# Tuning a nanobody against barstar

The target is barstar (barnase inhibitor) from Lachnospiraceae, and the sequence shown may be just one domain of it. The binder is a nanobody of 118 residues. All structures and effects on binding here are computed predictions, with no experimental measurements behind them.

Target sequence: MKNVLLSADGDIKVYSVPDIVEKNLEKIADEFSFEGGLFDVEDFIDWLNKYKYPYKKSVYIETIGCVGDVDELPDQYKNCKWYNF

Starting design: QVQLVESGGGLVQAGGSLRLSCAASGSTSLISSMGWYRQAPGKQRDFLAVISRDGDATYADSVKGRFTISRDNAKNTAYLQMNSLKVEDTAVYYCAALVRDGRATMYWGQGTQVTVSS

Folding the sequences together gives this model.
Amino acid sequence: MKNVLLSADGDIKVYSVPDIVEKNLEKIADEFSFEGGLFDVEDFIDWLNKYKYPYKKSVYIETIGCVGDVDELPDQYKNCKWYNF
Amino acid sequence: QVQLVESGGGLVQAGGSLRLSCAASGSTSLISSMGWYRQAPGKQRDFLAVISRDGDATYADSVKGRFTISRDNAKNTAYLQMNSLKVEDTAVYYCAALVRDGRATMYWGQGTQVTVSS
Repeated sequence: MKNVLLSADGDIKVYSVPDIVEKNLEKIADEFSFEGGLFDVEDFIDWLNKYKYPYKKSVYIETIGCVGDVDELPDQYKNCKWYNF
Repeated sequence: QVQLVESGGGLVQAGGSLRLSCAASGSTSLISSMGWYRQAPGKQRDFLAVISRDGDATYADSVKGRFTISRDNAKNTAYLQMNSLKVEDTAVYYCAALVRDGRATMYWGQGTQVTVSS
């Protein structure tokens, strides 16, 4: 499990996801968008947990608000992958 | 800005094959994934296939095993190989590209008509 940053033109949310999801974050999130997914972080996580990785669930960690750039992130998240829907 | 132009549509007999092409131009280095949709008259636009930067493809169940998506990153072009065509495959086929420049934006082509005759 690894932490990722997810946002949809708003607050950044931290999720713990399977290593394979973190490694392939862009293409998995793109797949969700092409299959008619809304631009919504919670819908993406629900889709992952129901249809893609039901036996190794992604979990919400916290919301860290809006930031202008990576330098404003908490130190523990500065090296996390970030996908903005 | 990304512009997409589909080609390769036309009339084909049932059981036949057709290959669609989608050439991308503009800010093509920012394209993450490319895909294909179709829309028959009076119907919603249906997802068919998507292909990632590294060539991983996902298909709608309705076309799995009959359609193959591919891409040539050097030419910034996606392809849809359509085999064992049915009358029900008659539609306008649209190319789409997801461009990531701080945020995700979906770009669409104008569409190409595919007509399958019995």

Residues are numbered sequentially along each chain, not by an antibody scheme, and every mutation is in the binder.

The starting design sits against a helical stretch of the target. The target's F34 is surrounded by the binder's framework residues Y37 and F47 and by S33, V50, L98 and M106 from the CDR loops. In CDR1, S32 and S33 hydrogen-bond to target D30. CDR2 supplies charges: R53 pairs with target E26, and D54 and D56 with target K27. In CDR3, R100 and G102 reach a target strand containing Y83 and N84.

Each mutant is made from the best design so far and compared with it.

## The helical face and the loops around it

The first mutant combines L98F and R100Y in CDR3, and is expected to reduce affinity greatly. Before the change, L98 rests against target D30 and F34, while R100 lies along target E26 and Y83 and hydrogen-bonds to the backbone of N84. The mutant cannot be placed reliably on the target, so its contacts are unknown. The new rings may be too bulky or rigid for these sites.

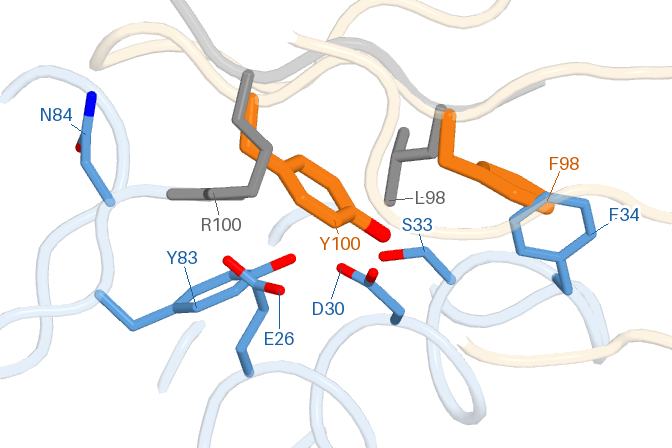
L98F and R100Y laid onto the earlier design's pose near target D30, F34 and Y83, with old side chains in gray, new ones in orange and target residues in blue. The close-ups each come from a single predicted structure, whose polar contacts are dashed; the discussion ignores those that don't recur across predictions.

R53S with D56S, both in CDR2, is expected to reduce affinity. The original residues form salt bridges, R53 with target E26 and D56 with target K27. Serine is short and neutral, so it can reproduce neither pairing. That is a plausible cause, although the modelled complex is too uncertain to confirm it.

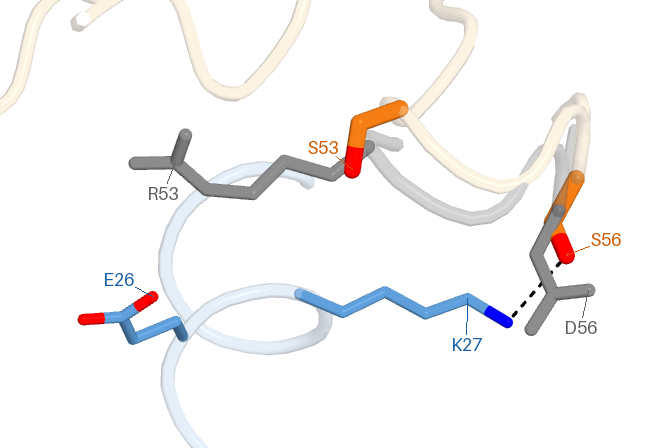
R53S and D56S, shown with target E26 and K27.

At the same positions, R53H and D56P are expected to reduce affinity sharply. No dependable pose emerges. Histidine is shorter than arginine and mostly uncharged at neutral pH, making it a poor partner for target E26. Proline offers target K27 no charge and may also distort the loop.

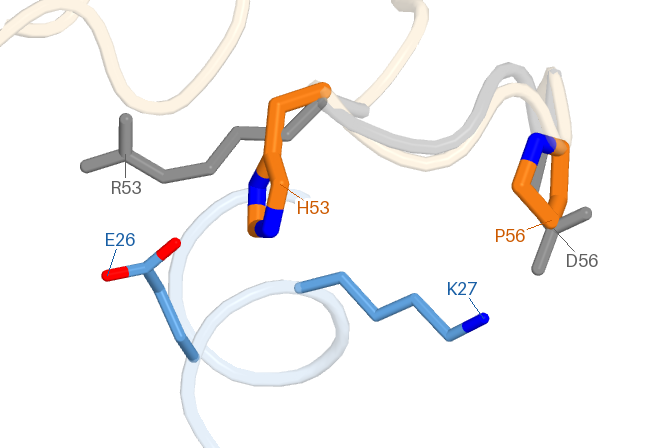
R53H and D56P laid onto the earlier design's pose, beside target E26 and K27.

Pairing S52R in CDR2 with R103E in CDR3 is expected to reduce affinity by a wide margin. S52 lies against target K27, so an arginine there could bring like charges together. R103 only grazes target N84, which says little about what reversing its charge does. The mutant's placement is uncertain, and either mutation could be responsible.

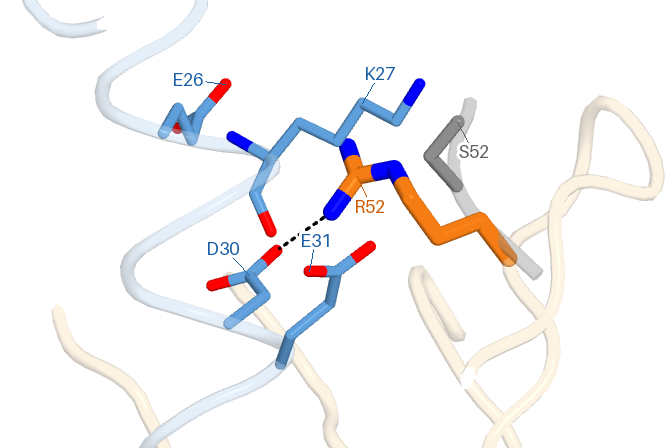
S52R, shown with target E26, K27, D30 and E31.

D56T with G102S is expected to leave affinity about the same. T56 gives up the salt bridge to target K27 and keeps only a faint contact, while S102 retains the backbone hydrogen bond that glycine makes to target N84. The charge at 56 therefore seems dispensable, perhaps because the binder's D54 also pairs with K27. The design stays as it is.

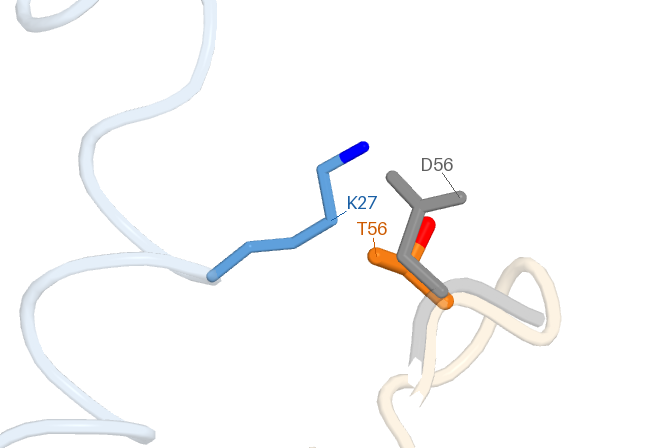
D56T, shown with target K27.

## CDR3 and the target's C-terminal end

Combining D56T with R100N is expected to enhance affinity greatly. This time T56 lies against target K27 and hydrogen-bonds to it, replacing the salt bridge. N100 loses arginine's hydrogen bond to target N84 and only brushes E26 and Y83, but its neighbors gain contacts: R103 settles against target N84, A104 against target Y83, and M106 against target S33.

A smaller residue at 100 may let CDR3 fit more closely. The neutral result for the previous mutant with D56T points toward R100N as the cause, though neither is tested alone. Both mutations are carried forward in the new best design so far.

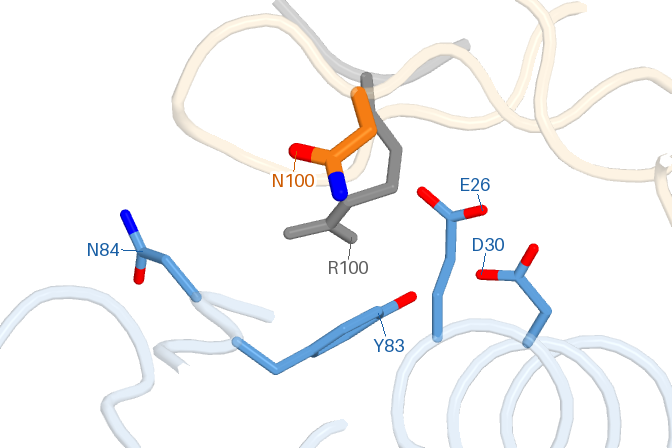
R100N, shown with target E26, D30, Y83 and N84.

For S32P in CDR1 with R103F in CDR3, the expectation is much reduced affinity. S32 touches target E26 and hydrogen-bonds to D30, and R103 now forms a salt bridge with target D9. Proline has no hydroxyl and phenylalanine no charge, so both polar links are presumably lost. The mutant has no trustworthy pose in which to check.

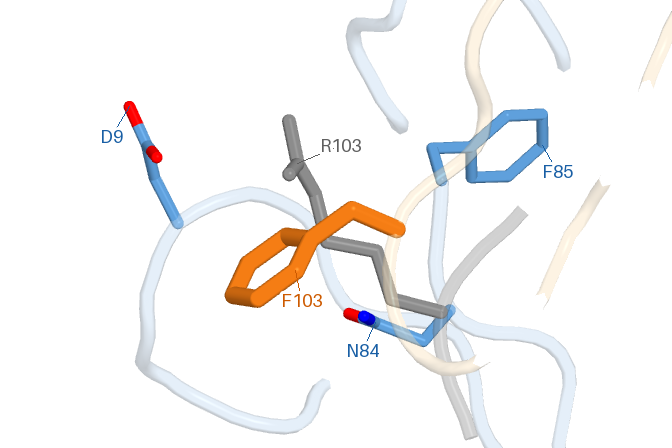
R103F, shown with target D9, N84 and F85.

T56D together with R103K is expected to enhance affinity. Restoring aspartate at 56 brings back the salt bridge with target K27. K103 keeps the salt bridge with target D9 and trades arginine's contact with N84 for a hydrogen bond to the backbone of F85, the target's C-terminal residue. Either change could supply the gain, and both are kept in the best design so far.

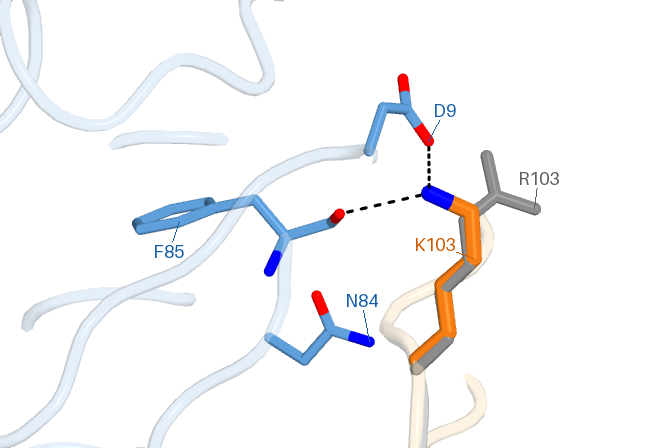
R103K, shown with target D9, N84 and F85.

The triple mutant S32K, R53H and K103R is expected to reduce affinity heavily, and its position on the target is unresolved. It replaces the serine bonded to target D30, the arginine paired with target E26 and the lysine that reaches target D9 and F85. Since arginine at 103 pairs with D9 in an earlier design, the other mutations are the likelier causes.

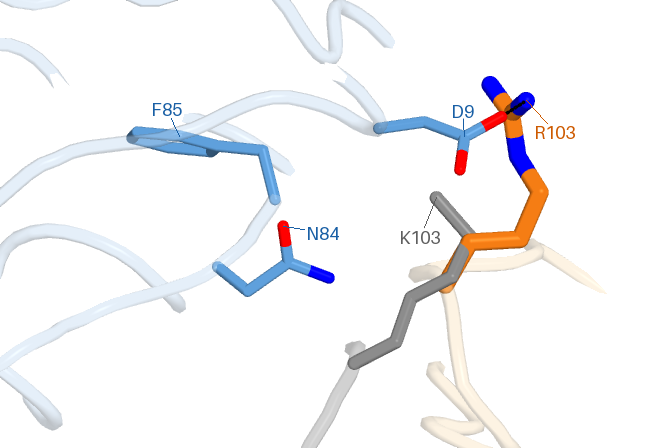
K103R, shown with target D9, N84 and F85.

## Around the target's D30 and F34

S52D with L98F is expected to reduce affinity substantially. S52 touches target K27, and L98 touches target D30 and F34. An aspartate might seem to suit K27, but the target's acidic D30 and E31 are also close and could repel it. Phenylalanine at 98 may again crowd the interface. With no reliable pose, both explanations remain guesses.

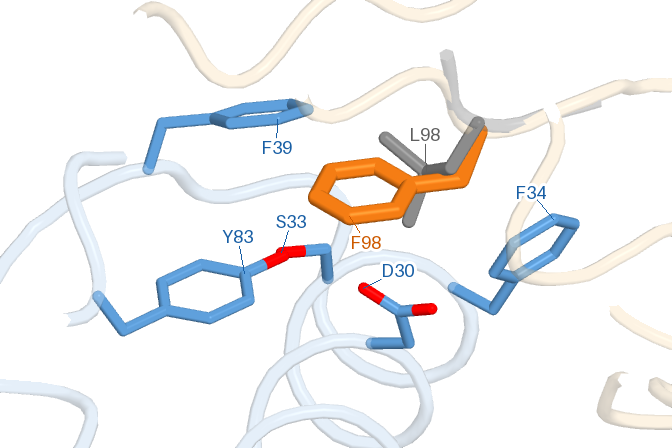
L98F laid onto the earlier design's pose, near target D30, F34 and F39.

With S32G and R53Q, affinity is expected to be greatly reduced. Glycine removes the hydroxyl available to target D30, and glutamine, though long and polar, cannot form a salt bridge with target E26. The complex is not modelled with confidence, but the result suggests that at least one of these polar contacts matters.

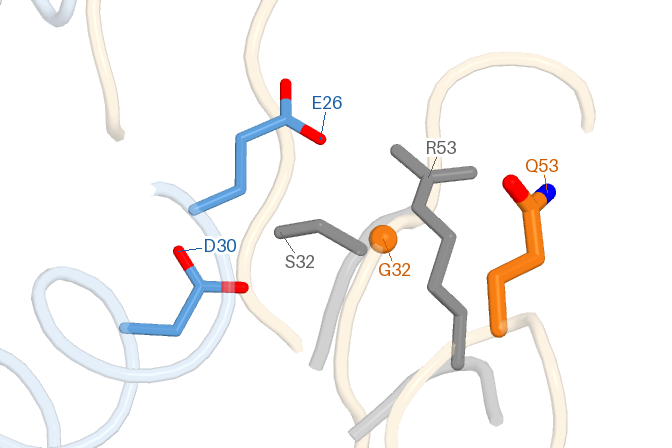
S32G and R53Q, shown with target E26 and D30.

A large reduction in affinity is expected from R53F with L98T. Phenylalanine has no charge to offer target E26. Threonine is shorter and more polar than leucine, and probably covers target F34 less well. No convincing pose is found, so the two effects cannot be separated.

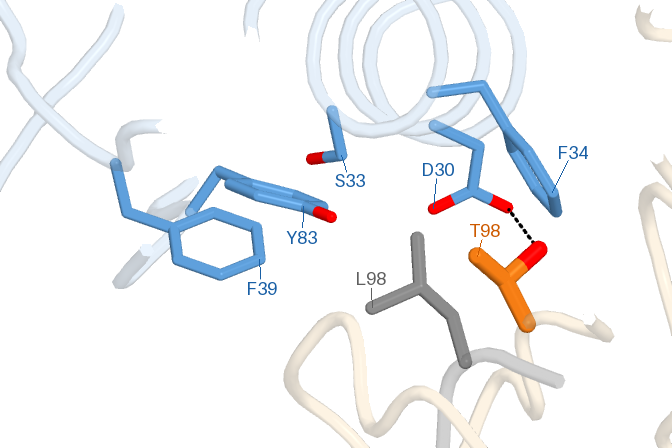
L98T, shown with target D30, F34 and F39.

D54N, L98D and G102E together are expected to reduce affinity steeply, and leave the binding arrangement uncertain. N54 lacks the charge that pairs D54 with target K27. D98 would put a negative charge against target F34 and next to the already negative D30. E102 adds a long acidic side chain where glycine bonds to target N84 through its backbone. Any of these could contribute.

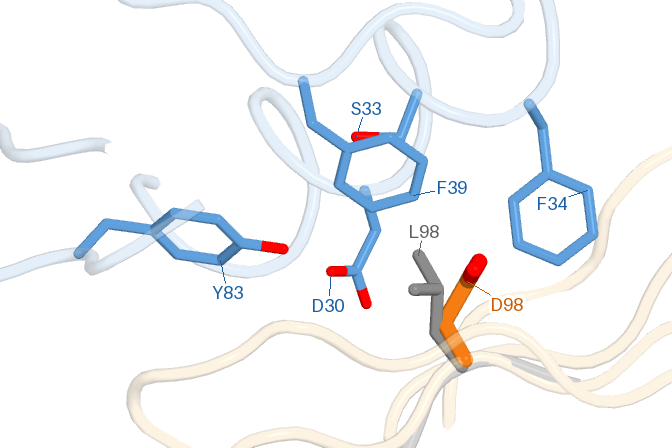
L98D laid onto the earlier design's pose, near target D30, F34 and F39.

The mutant carrying S33T in CDR1 with A96S and L98I in CDR3 is expected to reduce affinity strongly. Yet its contacts hardly change: T33 still hydrogen-bonds to target D30 and also touches F34, S96 meets target F34 as alanine does, and I98 keeps leucine's partners. The contacts do not explain the loss. Branching close to the backbone at 33 and 98, or a hydroxyl beside the target's ring, may fit poorly. Even conservative substitutions can be costly in combination.

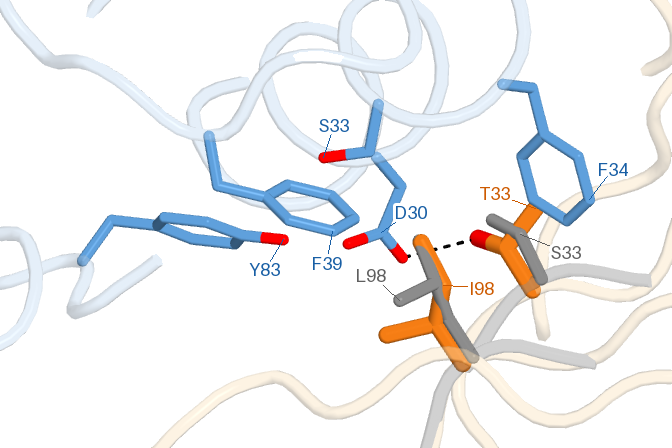
S33T and L98I, shown with target D30, F34 and F39.

A96S paired with N100V is expected to reduce affinity greatly, with no well-defined complex. A96 touches target F34, and serine would make that spot more polar. N100 makes only glancing contact with target E26 and Y83, so any effect of valine may come through the shape of the loop. Position 100 may need more than simply being smaller than arginine.

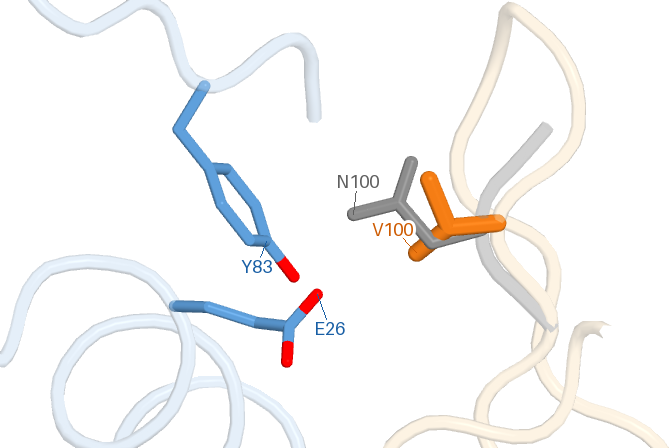
N100V laid onto the earlier design's pose, beside target E26 and Y83.

## CDR2, CDR3 and the neighboring CDR1

S52Y in CDR2, with D101L and A104V in CDR3, is expected to enhance affinity. Where serine touches only target K27, Y52 spreads across K27, D30 and E31. A broad, neutral ring may suit this patch of mixed charge better than the arginine or aspartate tried earlier. V104, like alanine, rests on target Y83 and shares a backbone-to-backbone hydrogen bond with N84. Position 101 has no consistent target contact before or after.

Elsewhere, K103 gains packing against target F85, while T58 loses its contact with target E31 and M106 its contact with target S33. Y52 shows the clearest change, but no mutant isolates it. All three mutations enter the best design so far.

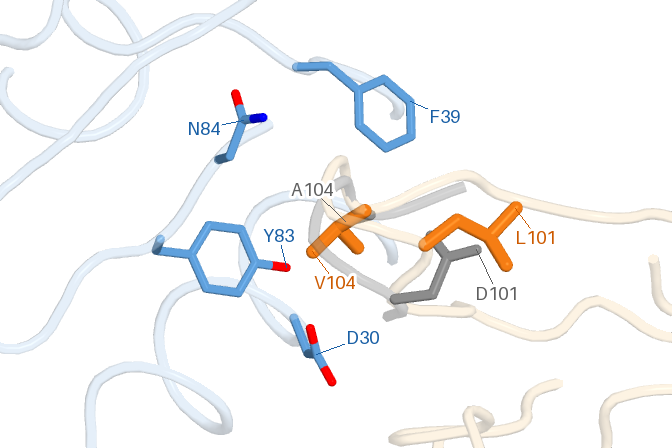
D101L and A104V, shown with target F39, Y83 and N84.

Introducing S32D, Y52K and M106F is expected to reduce affinity drastically. D32 would face the target's acidic E26 and D30, and K52 would replace the broad ring with a positive charge beside target K27. M106 fits against target F34 and F39, where a rigid phenylalanine may adapt less well. These are inferences from the parent, since the mutant has no settled pose.

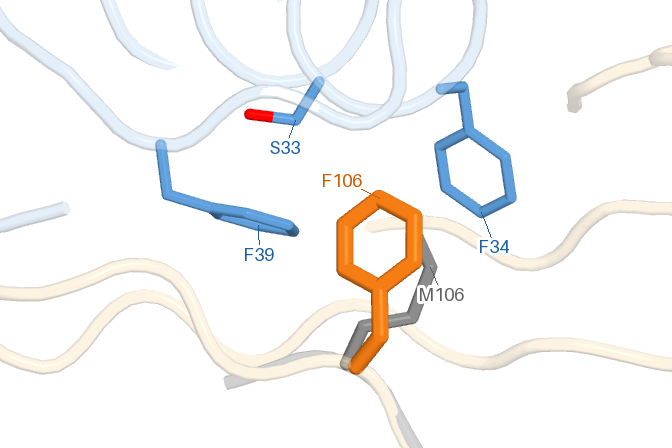
M106F laid onto the earlier design's pose, near target S33, F34 and F39.

G35D in CDR1 with G102E in CDR3 is expected to reduce affinity by a large amount, and the predicted placement is again unreliable. G35 lies just within reach of target F34, so aspartate could force a charge into a tight, nonpolar space. Position 102 appears to accept serine with its backbone bond to target N84 intact, but glutamate may be too large or too charged.

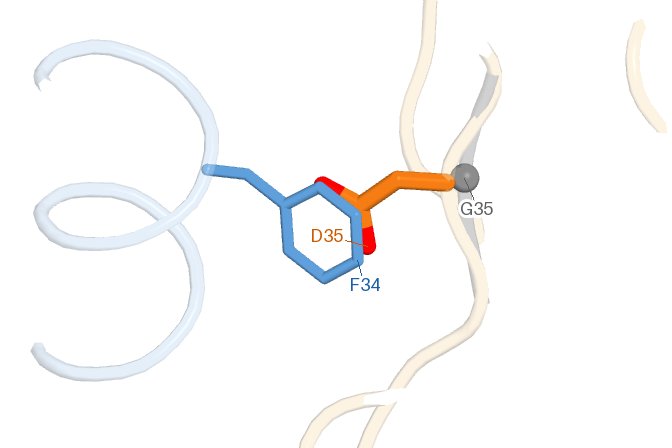
G35D laid onto the earlier design's pose, beside target F34.

Changing adjacent CDR1 serines with S32V and S33K is expected to reduce affinity severely. Both serines hydrogen-bond to target D30. Valine has no hydroxyl to do so, and lysine, despite its complementary charge, may be too long for the space against target D30 and F34. No credible pose is available to test this.

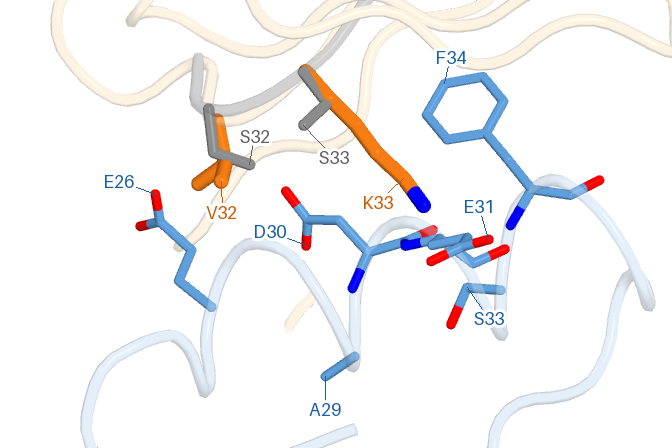
S32V and S33K laid onto the earlier design's pose, near target E26, D30 and F34.

## What this target wants from a binder

The best design overall carries S52Y, R100N, D101L, R103K and A104V, with position 56 back at its original aspartate. Its interface is predicted with confidence, and it is expected to have greatly enhanced affinity over the start.

Final design: QVQLVESGGGLVQAGGSLRLSCAASGSTSLISSMGWYRQAPGKQRDFLAVIYRDGDATYADSVKGRFTISRDNAKNTAYLQMNSLKVEDTAVYYCAALVNLGKVTMYWGQGTQVTVSS

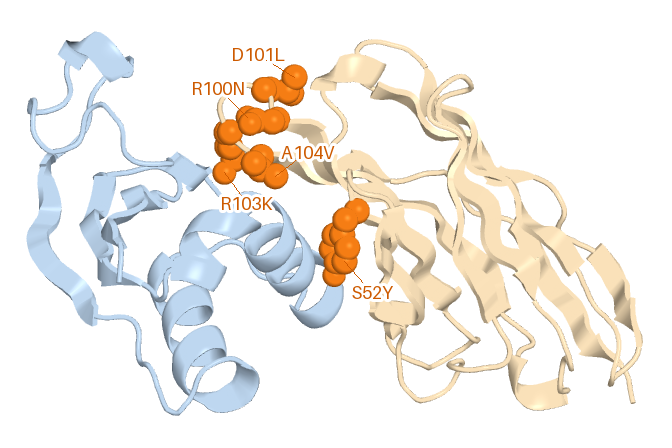
The whole final complex, with the target in pale blue, the binder in pale orange and side chains that differ from the start as orange spheres.

Because the mutations come in groups, the preferences at single positions are inferred. Around the target's F34, the predictions favor a snug, largely nonpolar cradle made of the binder's Y37, F47, V50, A96, L98 and M106, with glycine at 35. Every mutant that replaces L98 fares much worse, even with isoleucine.

Along the target's helical face, they favor serines at 32 and 33 for D30, arginine at 53 for E26, and aspartate at 54 for K27. Position 56 accepts aspartate or threonine. At 52, tyrosine covers the target's K27, D30 and E31, whereas charged residues appear only in poorer mutants.

In CDR3, they favor asparagine at 100, glycine or possibly serine at 102, and a positive side chain at 103, where lysine reaches the target's D9 and F85. A small nonpolar residue at 104 rests on the target's Y83, and the backbones of 102 and 104 bond to its N84.

The predictions argue against adding bulk or polarity around the target's F34, replacing the CDR1 serines, removing the charge at 53, and placing acidic side chains at 102 or close to the target's D30.